# Mutating a nanobody against a BON domain-containing protein

A surface that mixes hydrophobic side chains, charged groups and exposed backbone poses a chemical problem: a binder must cover the greasy parts without stranding polar groups away from water. The site considered here, on a BON domain-containing protein from Actinomycetota, presented this mixture across helices, strands and loops. All structures and binding effects described below were predicted by computation, and none was measured in a laboratory.

Target sequence: MSDMANTAIDDRASAERVREHADELRAAAHEIGVTDVRLLDNGVVVVHSDDPGYRHVIALVGRARDIVGSYVHVITDDVPAAVGAPPL

Starting nanobody: DVQLVESGGGSVQAGGSLRLSCAASGKTYSIATMGWFRQAPGKEREGVAAGSRFDGGTYYADSVKGRFTVSLDNAENTVYLQMNSLKPEDTALYYCAATRVIGFGVLEPEFYLYWGQGTQVTVSS

Computed backbone of the complex, before any changes:
């Protein structure tokens, strides 16, 4: 289970807050070029990215913060934490 | 893929210092964050410190704040951990790890894709 205390930044968006903006988040993801947008119960957004680097992740974090009003943690689907995330 | 090689471990007396290094090679353009983790016998692997390549942010476990400093050399794809004022409870196998993940949770091992083999740090009384 993720340890929220290990993040030095104050708060990040809850899963409920993220869901409230799901349409806008999916649209932003489409514009950036990431796919298969999913959401974990702890508010972490999971995406599939064919970009070999991390520019898509950075872009979506920025857009999601603007959309939701607080930080949204975005991960790619190749890390263990992403397993089992249902669709957003 | 990415290969990570740690170095700099060893034995020191309590109060001493060590500096760990971890060099990344391979597809290093995929690395947004490099972190240090540790595992003592009989304990779970825990996050120690991490550094972000995209904004220079650093993150520390409460148990090491003020004593340990993480730094990155992006040109050499290398992360360092300066460990000062070492205590016997810092004794552990220290792992370097790397990920595309940025921001929150960067001290959680489940967000890391690539791992080194580890370097032993032993702090005696």
């Amino acid at each position: 289970m993720s340890d929220m205390a290990n993040t030095a930044i104050d708060d990040r968006a809850s899963a409920e807050r993220v869901r409230e903006h799901a349409d806008e988040l999916r649209a932003a993801a489409h514009e950036i070029g990431v796919t298969d947008v999913r959401l974990l119960d702890n508010g972490v957004v999971v995406v599939h990215s064919d970009d070999p680097g991390y520019r898509h992740v950075i872009a979506l974090v920025g857009r999601a913060r603007d959309i939701v009003g607080s930080y949204v943690h975005v991960i790619t689907d190749d890390v263990p934490a992403a397993v089992g995330a249902p669709p957003l | 893929d990415v290969q990570l090689v740690e170095s700099g471990g060893g034995s020191v007396q309590a109060g001493g210092s060590l500096r760990l290094s971890c060099a990344a090679s391979g597809k290093t353009y995929s690395i947004a964050t490099m972190g240090w983790f540790r595992q003592a016998p009989g304990k779970e692997r825990e996050g120690v410190a991490a550094g972000s390549r995209f904004d220079g942010g650093t993150y520390y476990a409460d148990s090491v704040k003020g004593r340990f400093t993480v730094s990155l050399d992006n040109a050499e794809n290398t992360v360092y951990l300066q460990m000062n004022s070492l205590k016997p409870e810092d004794t552990a196998l220290y792992y370097c790890a790397a990920t595309r993940v940025i921001g929150f949770g960067v001290l959680e091992p489940e967000f890391y894709l690539y791992w080194g083999q580890g370097t032993q740090v032993t702090v005696s009384s």

Residues are numbered sequentially along each chain, without an antibody numbering scheme. The nanobody's third complementarity-determining loop, CDR3, supplied most of the starting contacts, with others from CDR1 and CDR2. Each mutant was made from and compared with the working design, the best sequence up to that point.

Mutant 1. L113K replaced a CDR3 leucine that rested against target Asp78. The result was a predicted gain, and the mutation entered the working design. Lys113 kept the contact and added a salt bridge to Asp78. Either the charge pairing or the removal of a bulky hydrophobic group from beside a carboxylate could have helped.

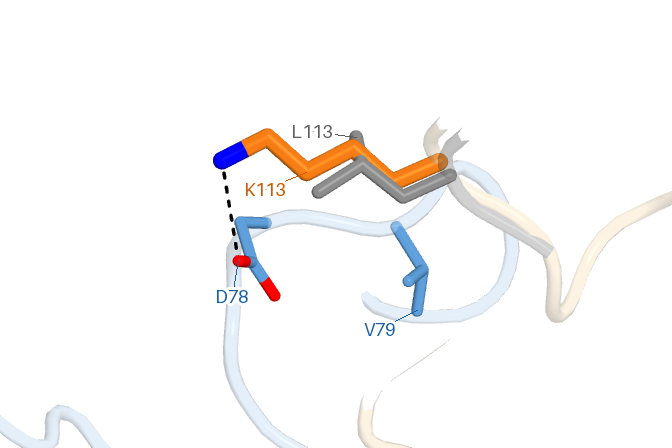
The L113K site is shown with target Asp78 and Val79, with the old side chain gray, the new one orange and target residues blue. Throughout, dashed lines are the polar contacts of just the one model drawn; some don't hold up in repeat predictions, and the text doesn't count them.

Mutant 2. F104Y added a hydroxyl to a CDR3 phenylalanine that touched target Ile9, Arg12 and His73 and made a backbone hydrogen bond to His73. Predicted binding was essentially unchanged, so Phe104 stayed. Tyrosine preserved that bond and traded Ile9 for target Tyr71, apparently an even exchange.

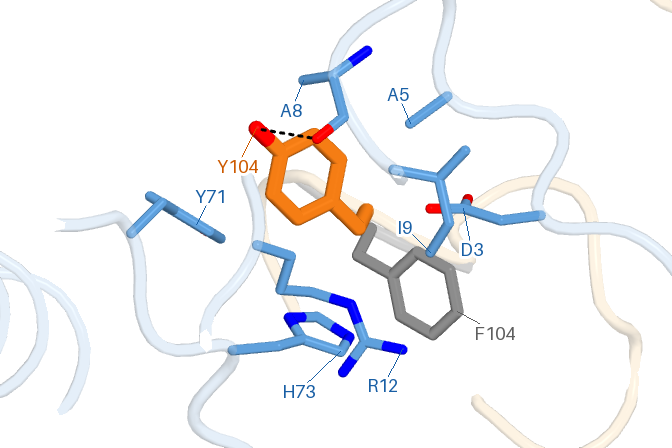
F104Y is shown among target residues including Ile9, Arg12, Tyr71 and His73.

Mutant 3. A32N/K113Y changed the CDR1 alanine lying against target Tyr54 and the lysine paired with target Asp78. The combination was predicted to destabilize the complex severely and was discarded. No reliable bound arrangement emerged, so there were no new contacts to inspect. Asparagine may have crowded Tyr54, or tyrosine may have suited Asp78 poorly, but the effects could not be separated.

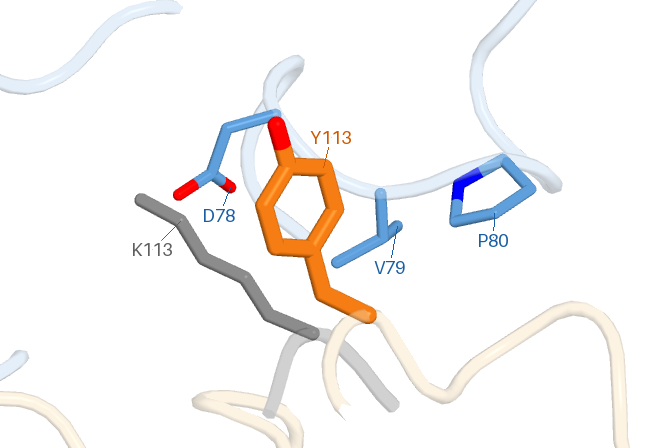
K113Y is shown beside target Asp78, Val79 and Pro80.

Mutant 4. K113A cut the lysine that formed the salt bridge with target Asp78 back to a methyl group. The prediction scarcely moved, and Lys113 was retained. Alanine still touched Asp78 without the bridge. Elsewhere, binder Asp55 gained a hydrogen bond to the backbone of target Ser2, while binder Ile102 lost its backbone bond to target Tyr71. The salt bridge thus seemed dispensable, suggesting that the earlier gain owed something to removing leucine.

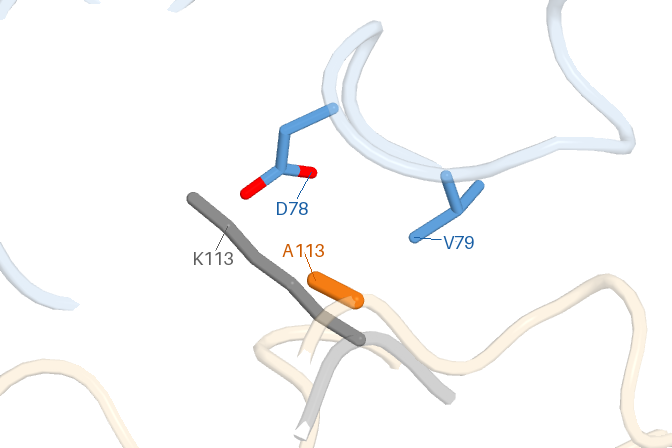
K113A is shown with target Asp78 and Val79.

Mutant 5. R100T shortened a CDR3 arginine that hydrogen-bonded to the backbone of target Asp51 and Gly53, lay against Thr76 and formed a salt bridge with Asp78. A predicted loss followed, and Arg100 stayed. Threonine offered only a hydrogen bond to Thr76, and binder Ile102 lost its contact with target Val57 and its backbone bond to Tyr71. The short, neutral side chain probably could not span the acceptors that arginine's guanidinium group had reached.

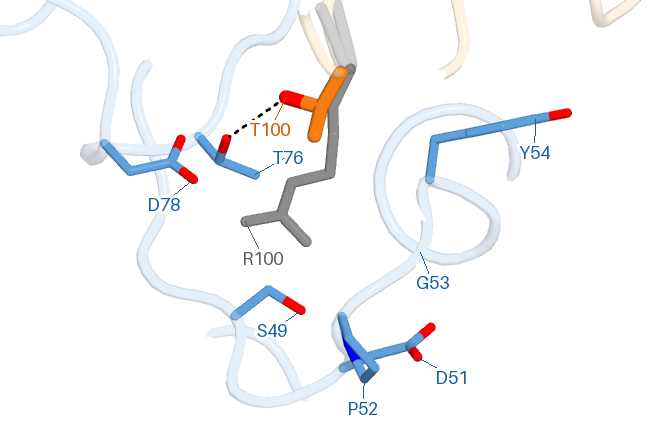
R100T is shown with target residues including Asp51, Gly53, Thr76 and Asp78.

Mutant 6. R100S put serine in place of the same arginine, with its links to target Asp51, Gly53, Thr76 and Asp78. It was predicted to destabilize the complex and was set aside. Serine likewise bonded only to Thr76, the same Ile102 contacts disappeared, and binder Tyr59 parted from target Ala5. Since serine lacks threonine's branch, the shared problem was more likely missing reach and charge than awkward shape.

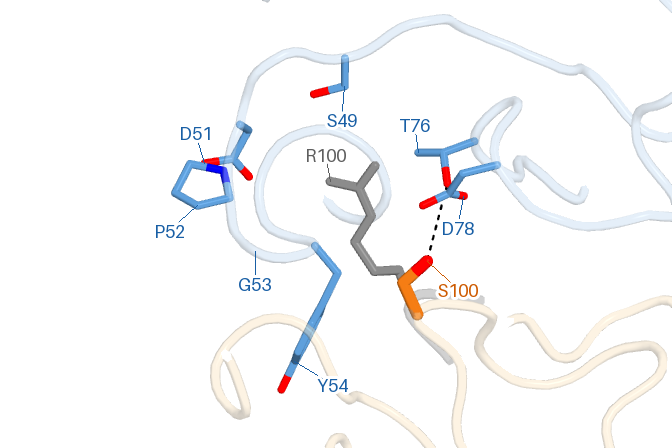
R100S is shown near target Asp51, Gly53, Thr76 and Asp78.

Mutant 7. F104P/E110S altered two CDR3 residues. Phe104 touched target Ile9, Arg12 and His73, with a backbone bond to His73, while Glu110 lay against target Ala81 and shared a backbone-to-backbone hydrogen bond with it. The pair was predicted to stabilize the complex, and both mutations were carried forward. Pro104 met target Thr7, Tyr71 and His73 but lacked the backbone bond. Ser110 preserved the Ala81 interactions and also touched target Pro80. Binder Tyr59 and Ile102 lost contact with target Ala5 and Val57, respectively. Proline restricts backbone rotation and may have favored the loop's bound shape, although neither mutation could be credited alone.

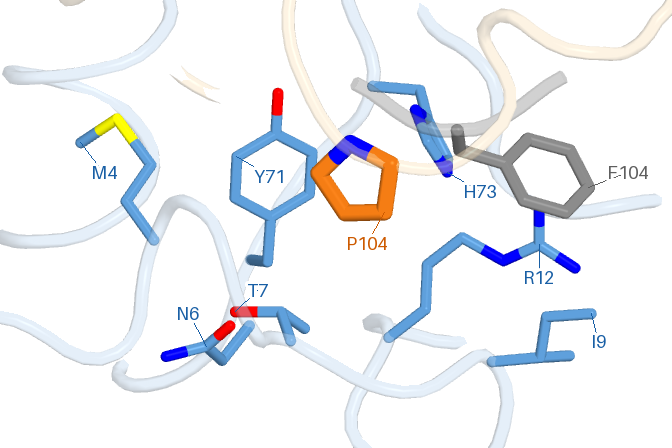
F104P is shown among target residues including Thr7, Ile9, Arg12, Tyr71 and His73.

Mutant 8. G105W placed a large indole ring on a CDR3 glycine that only grazed target His73. This brought a predicted gain, and Trp105 joined the working design. It lay against target Arg12, Tyr71 and His73 and made a backbone hydrogen bond to His73, while binder Ile102 lost its backbone bond to Tyr71. A broad aromatic face suits both arginine and other rings, so the added packing probably outweighed that cost.

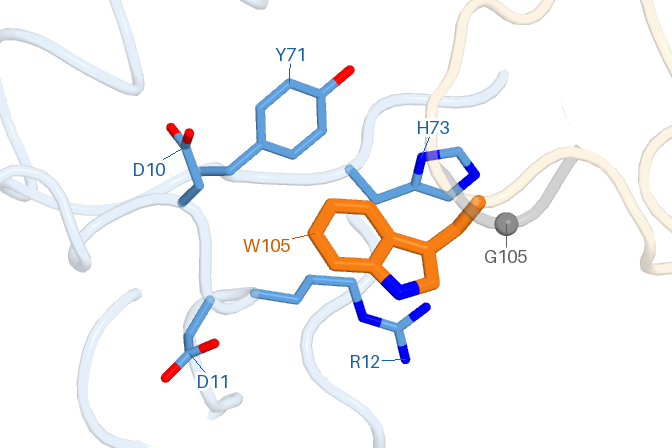
G105W is shown with target Asp10, Asp11, Arg12, Tyr71 and His73.

Mutant 9. V101H/K113N replaced the CDR3 valine touching target Ile75 and the lysine paired with target Asp78. The predicted loss was large, and neither mutation was kept. Yet His101 touched target Val57, Ile75 and Val79 and hydrogen-bonded to Thr76, including its backbone, while Asn113 bonded to Asp78. Binder Arg100 also reached Val57, and binder Ile102 gained a backbone bond to target His73. These contacts did not explain the loss. Burying a polar histidine among hydrophobic groups may have been costly, but that change was never tested alone.

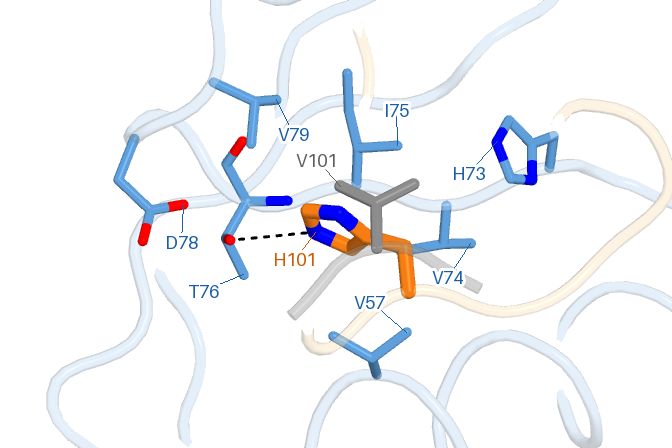
V101H is shown among target residues including Val57, Ile75, Thr76 and Val79.

Mutant 10. I31Y exchanged a CDR1 isoleucine that merely brushed target Tyr54. The mutation was predicted to be about neutral and was not adopted. Tyr31 made similarly marginal contact, and binder Phe54 lost its packing against target Tyr54. Position 31 seemed too peripheral for a larger ring to help.

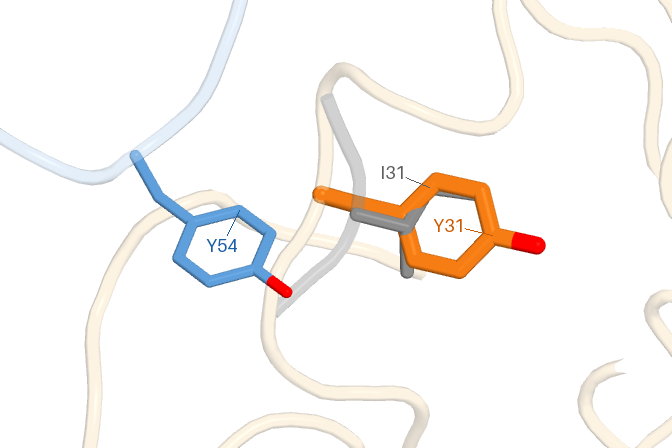
I31Y is shown beside target Tyr54.

Mutant 11. P104A substituted alanine for the CDR3 proline, which now rested on target Tyr71. This was predicted to destabilize the complex greatly, so Pro104 remained. Alanine hardly reached Tyr71, although binder Ile102 gained a backbone bond to target His73. This single mutation isolated proline's importance in the working design. Its ring probably supplied both a close fit to Tyr71 and a backbone shape suited to the neighboring Trp105.

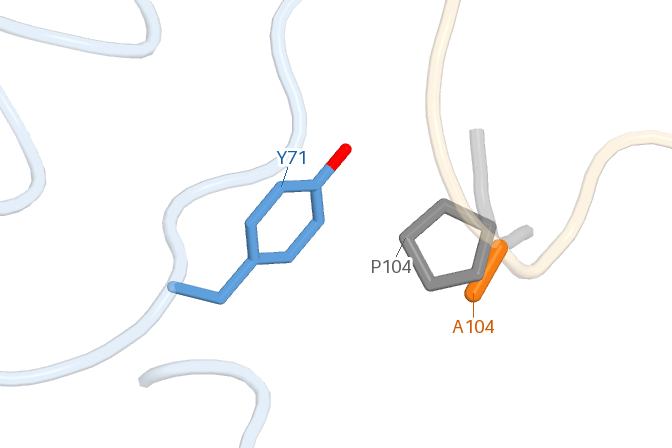
P104A is shown with target Tyr71.

Mutant 12. G57S/P104Y changed a CDR2 glycine with no persistent target contact and the proline lying on target Tyr71. A large predicted loss left the working design as it was. Ser57 found no lasting partner either. Tyr104 touched target Arg12 and Tyr71, but binder Trp105 lost its own contact with Tyr71. Tyrosine had matched phenylalanine when residue 105 was glycine, so here it may have competed with tryptophan while removing proline's constraint. An indirect effect of G57S remained possible.

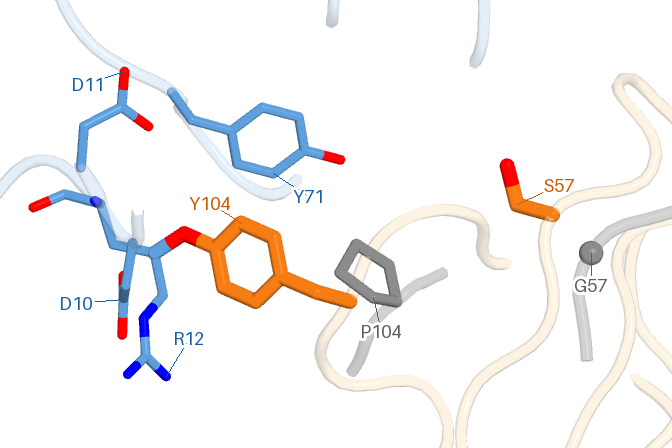
G57S/P104Y is shown with target Asp10, Asp11, Arg12 and Tyr71.

Mutant 13. Y29F/F111Y removed a hydroxyl from the CDR1 ring on target Pro52 and added one to the CDR3 ring against target His73, Ile75 and Ala81. Predicted stability stayed about level, and the pair was not retained. Both rings kept their partners, suggesting that aromatic surface mattered more than the hydroxyls, though opposing effects could have cancelled.

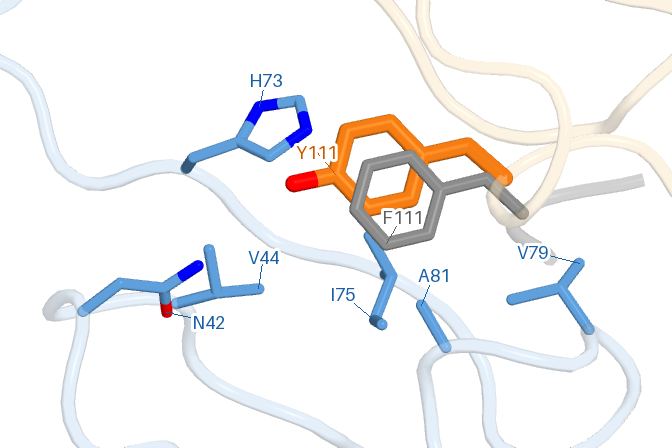
F111Y is shown among target residues including His73, Ile75 and Ala81.

Mutant 14. A32R/K113R put arginine in place of both the alanine against target Tyr54 and the lysine paired with target Asp78. The outcome was a large predicted loss, and both were dropped. The complex could not be modelled with confidence. Because K113R preserved the positive charge, crowding at position 32 was the likelier cause. That reading also fitted mutant 3, although both mutants changed position 113 as well.

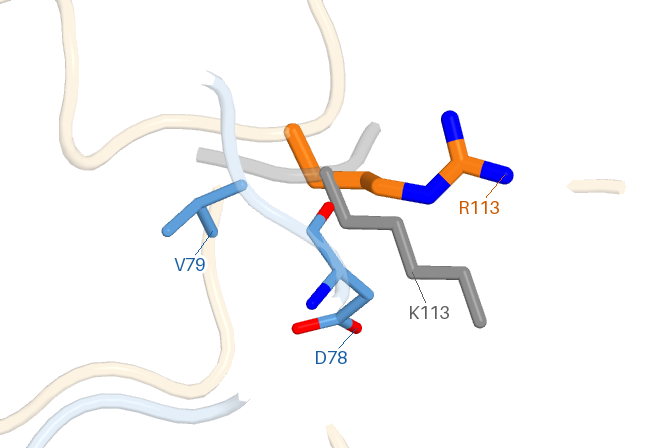
K113R is shown beside target Asp78 and Val79.

Mutant 15. F54I replaced the CDR2 phenylalanine that lay against target Tyr54 and Ile58. It was predicted to destabilize the complex, so binder Phe54 stayed. Isoleucine touched the same residues, and binder Arg100 gained a hydrogen bond to the backbone of target Ser49, so the contacts alone did not account for the loss. A flat ring may have fitted against the target's tyrosine better than a branched chain did.

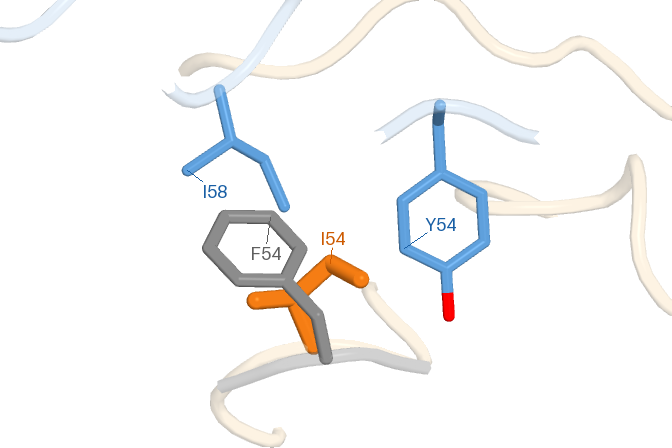
F54I is shown with target Tyr54 and Ile58.

Mutant 16. S30F enlarged a CDR1 serine that skimmed target Pro52, Gly53 and Tyr54. No appreciable change was predicted, and Ser30 was kept. Phenylalanine only brushed those residues and target Asp78, while binder Arg100 added hydrogen bonds to target Thr76 and the backbone of Ser49. The new ring apparently buried too little surface to matter.

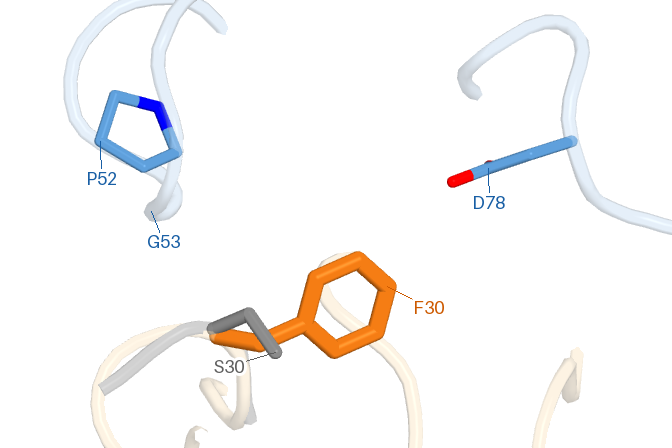
S30F is shown near target Pro52, Gly53 and Asp78.

The best design overall was mutant 8, carrying F104P/G105W/E110S/L113K. It showed a large predicted gain over the starting nanobody, and its interface was modelled with confidence.

Final sequence: DVQLVESGGGSVQAGGSLRLSCAASGKTYSIATMGWFRQAPGKEREGVAAGSRFDGGTYYADSVKGRFTVSLDNAENTVYLQMNSLKPEDTALYYCAATRVIGPWVLEPSFYKYWGQGTQVTVSS

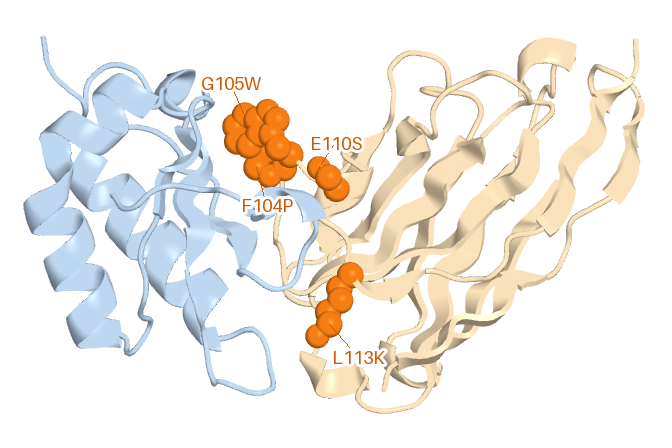
The whole final complex is shown with the target pale blue, the binder pale orange and the side chains that differ from the start as orange spheres.

The predictions favored a binder whose CDR3 combined a long cationic side chain with close hydrophobic packing. Arg100 reached target Asp78 and the backbone of Asp51 and Gly53. Rigid Pro104 rested on target Tyr71, beside a broad Trp105 covering target Arg12, Tyr71 and His73. Nonpolar Val101 and aromatic Phe111 met target Ile75, while Ile102, which was never varied, lay on the target helix at Val57, Ile58 and Val61. Binder Gly103 and Ser110 added backbone hydrogen bonds to target Tyr71 and Ala81, respectively. At binder position 113, lysine was preferred to leucine, though alanine served about as well. Outside CDR3, the predictions favored an aromatic ring at position 54 and probably a small residue at 32, both against target Tyr54.

The predictions disfavored shortening Arg100, replacing Pro104 beside Trp105 and exchanging Phe54 for isoleucine. Paired mutations also cautioned, less conclusively, against enlarging Ala32 or putting a polar ring at position 101. Extra aromatic bulk at peripheral positions 30 and 31 brought no predicted benefit.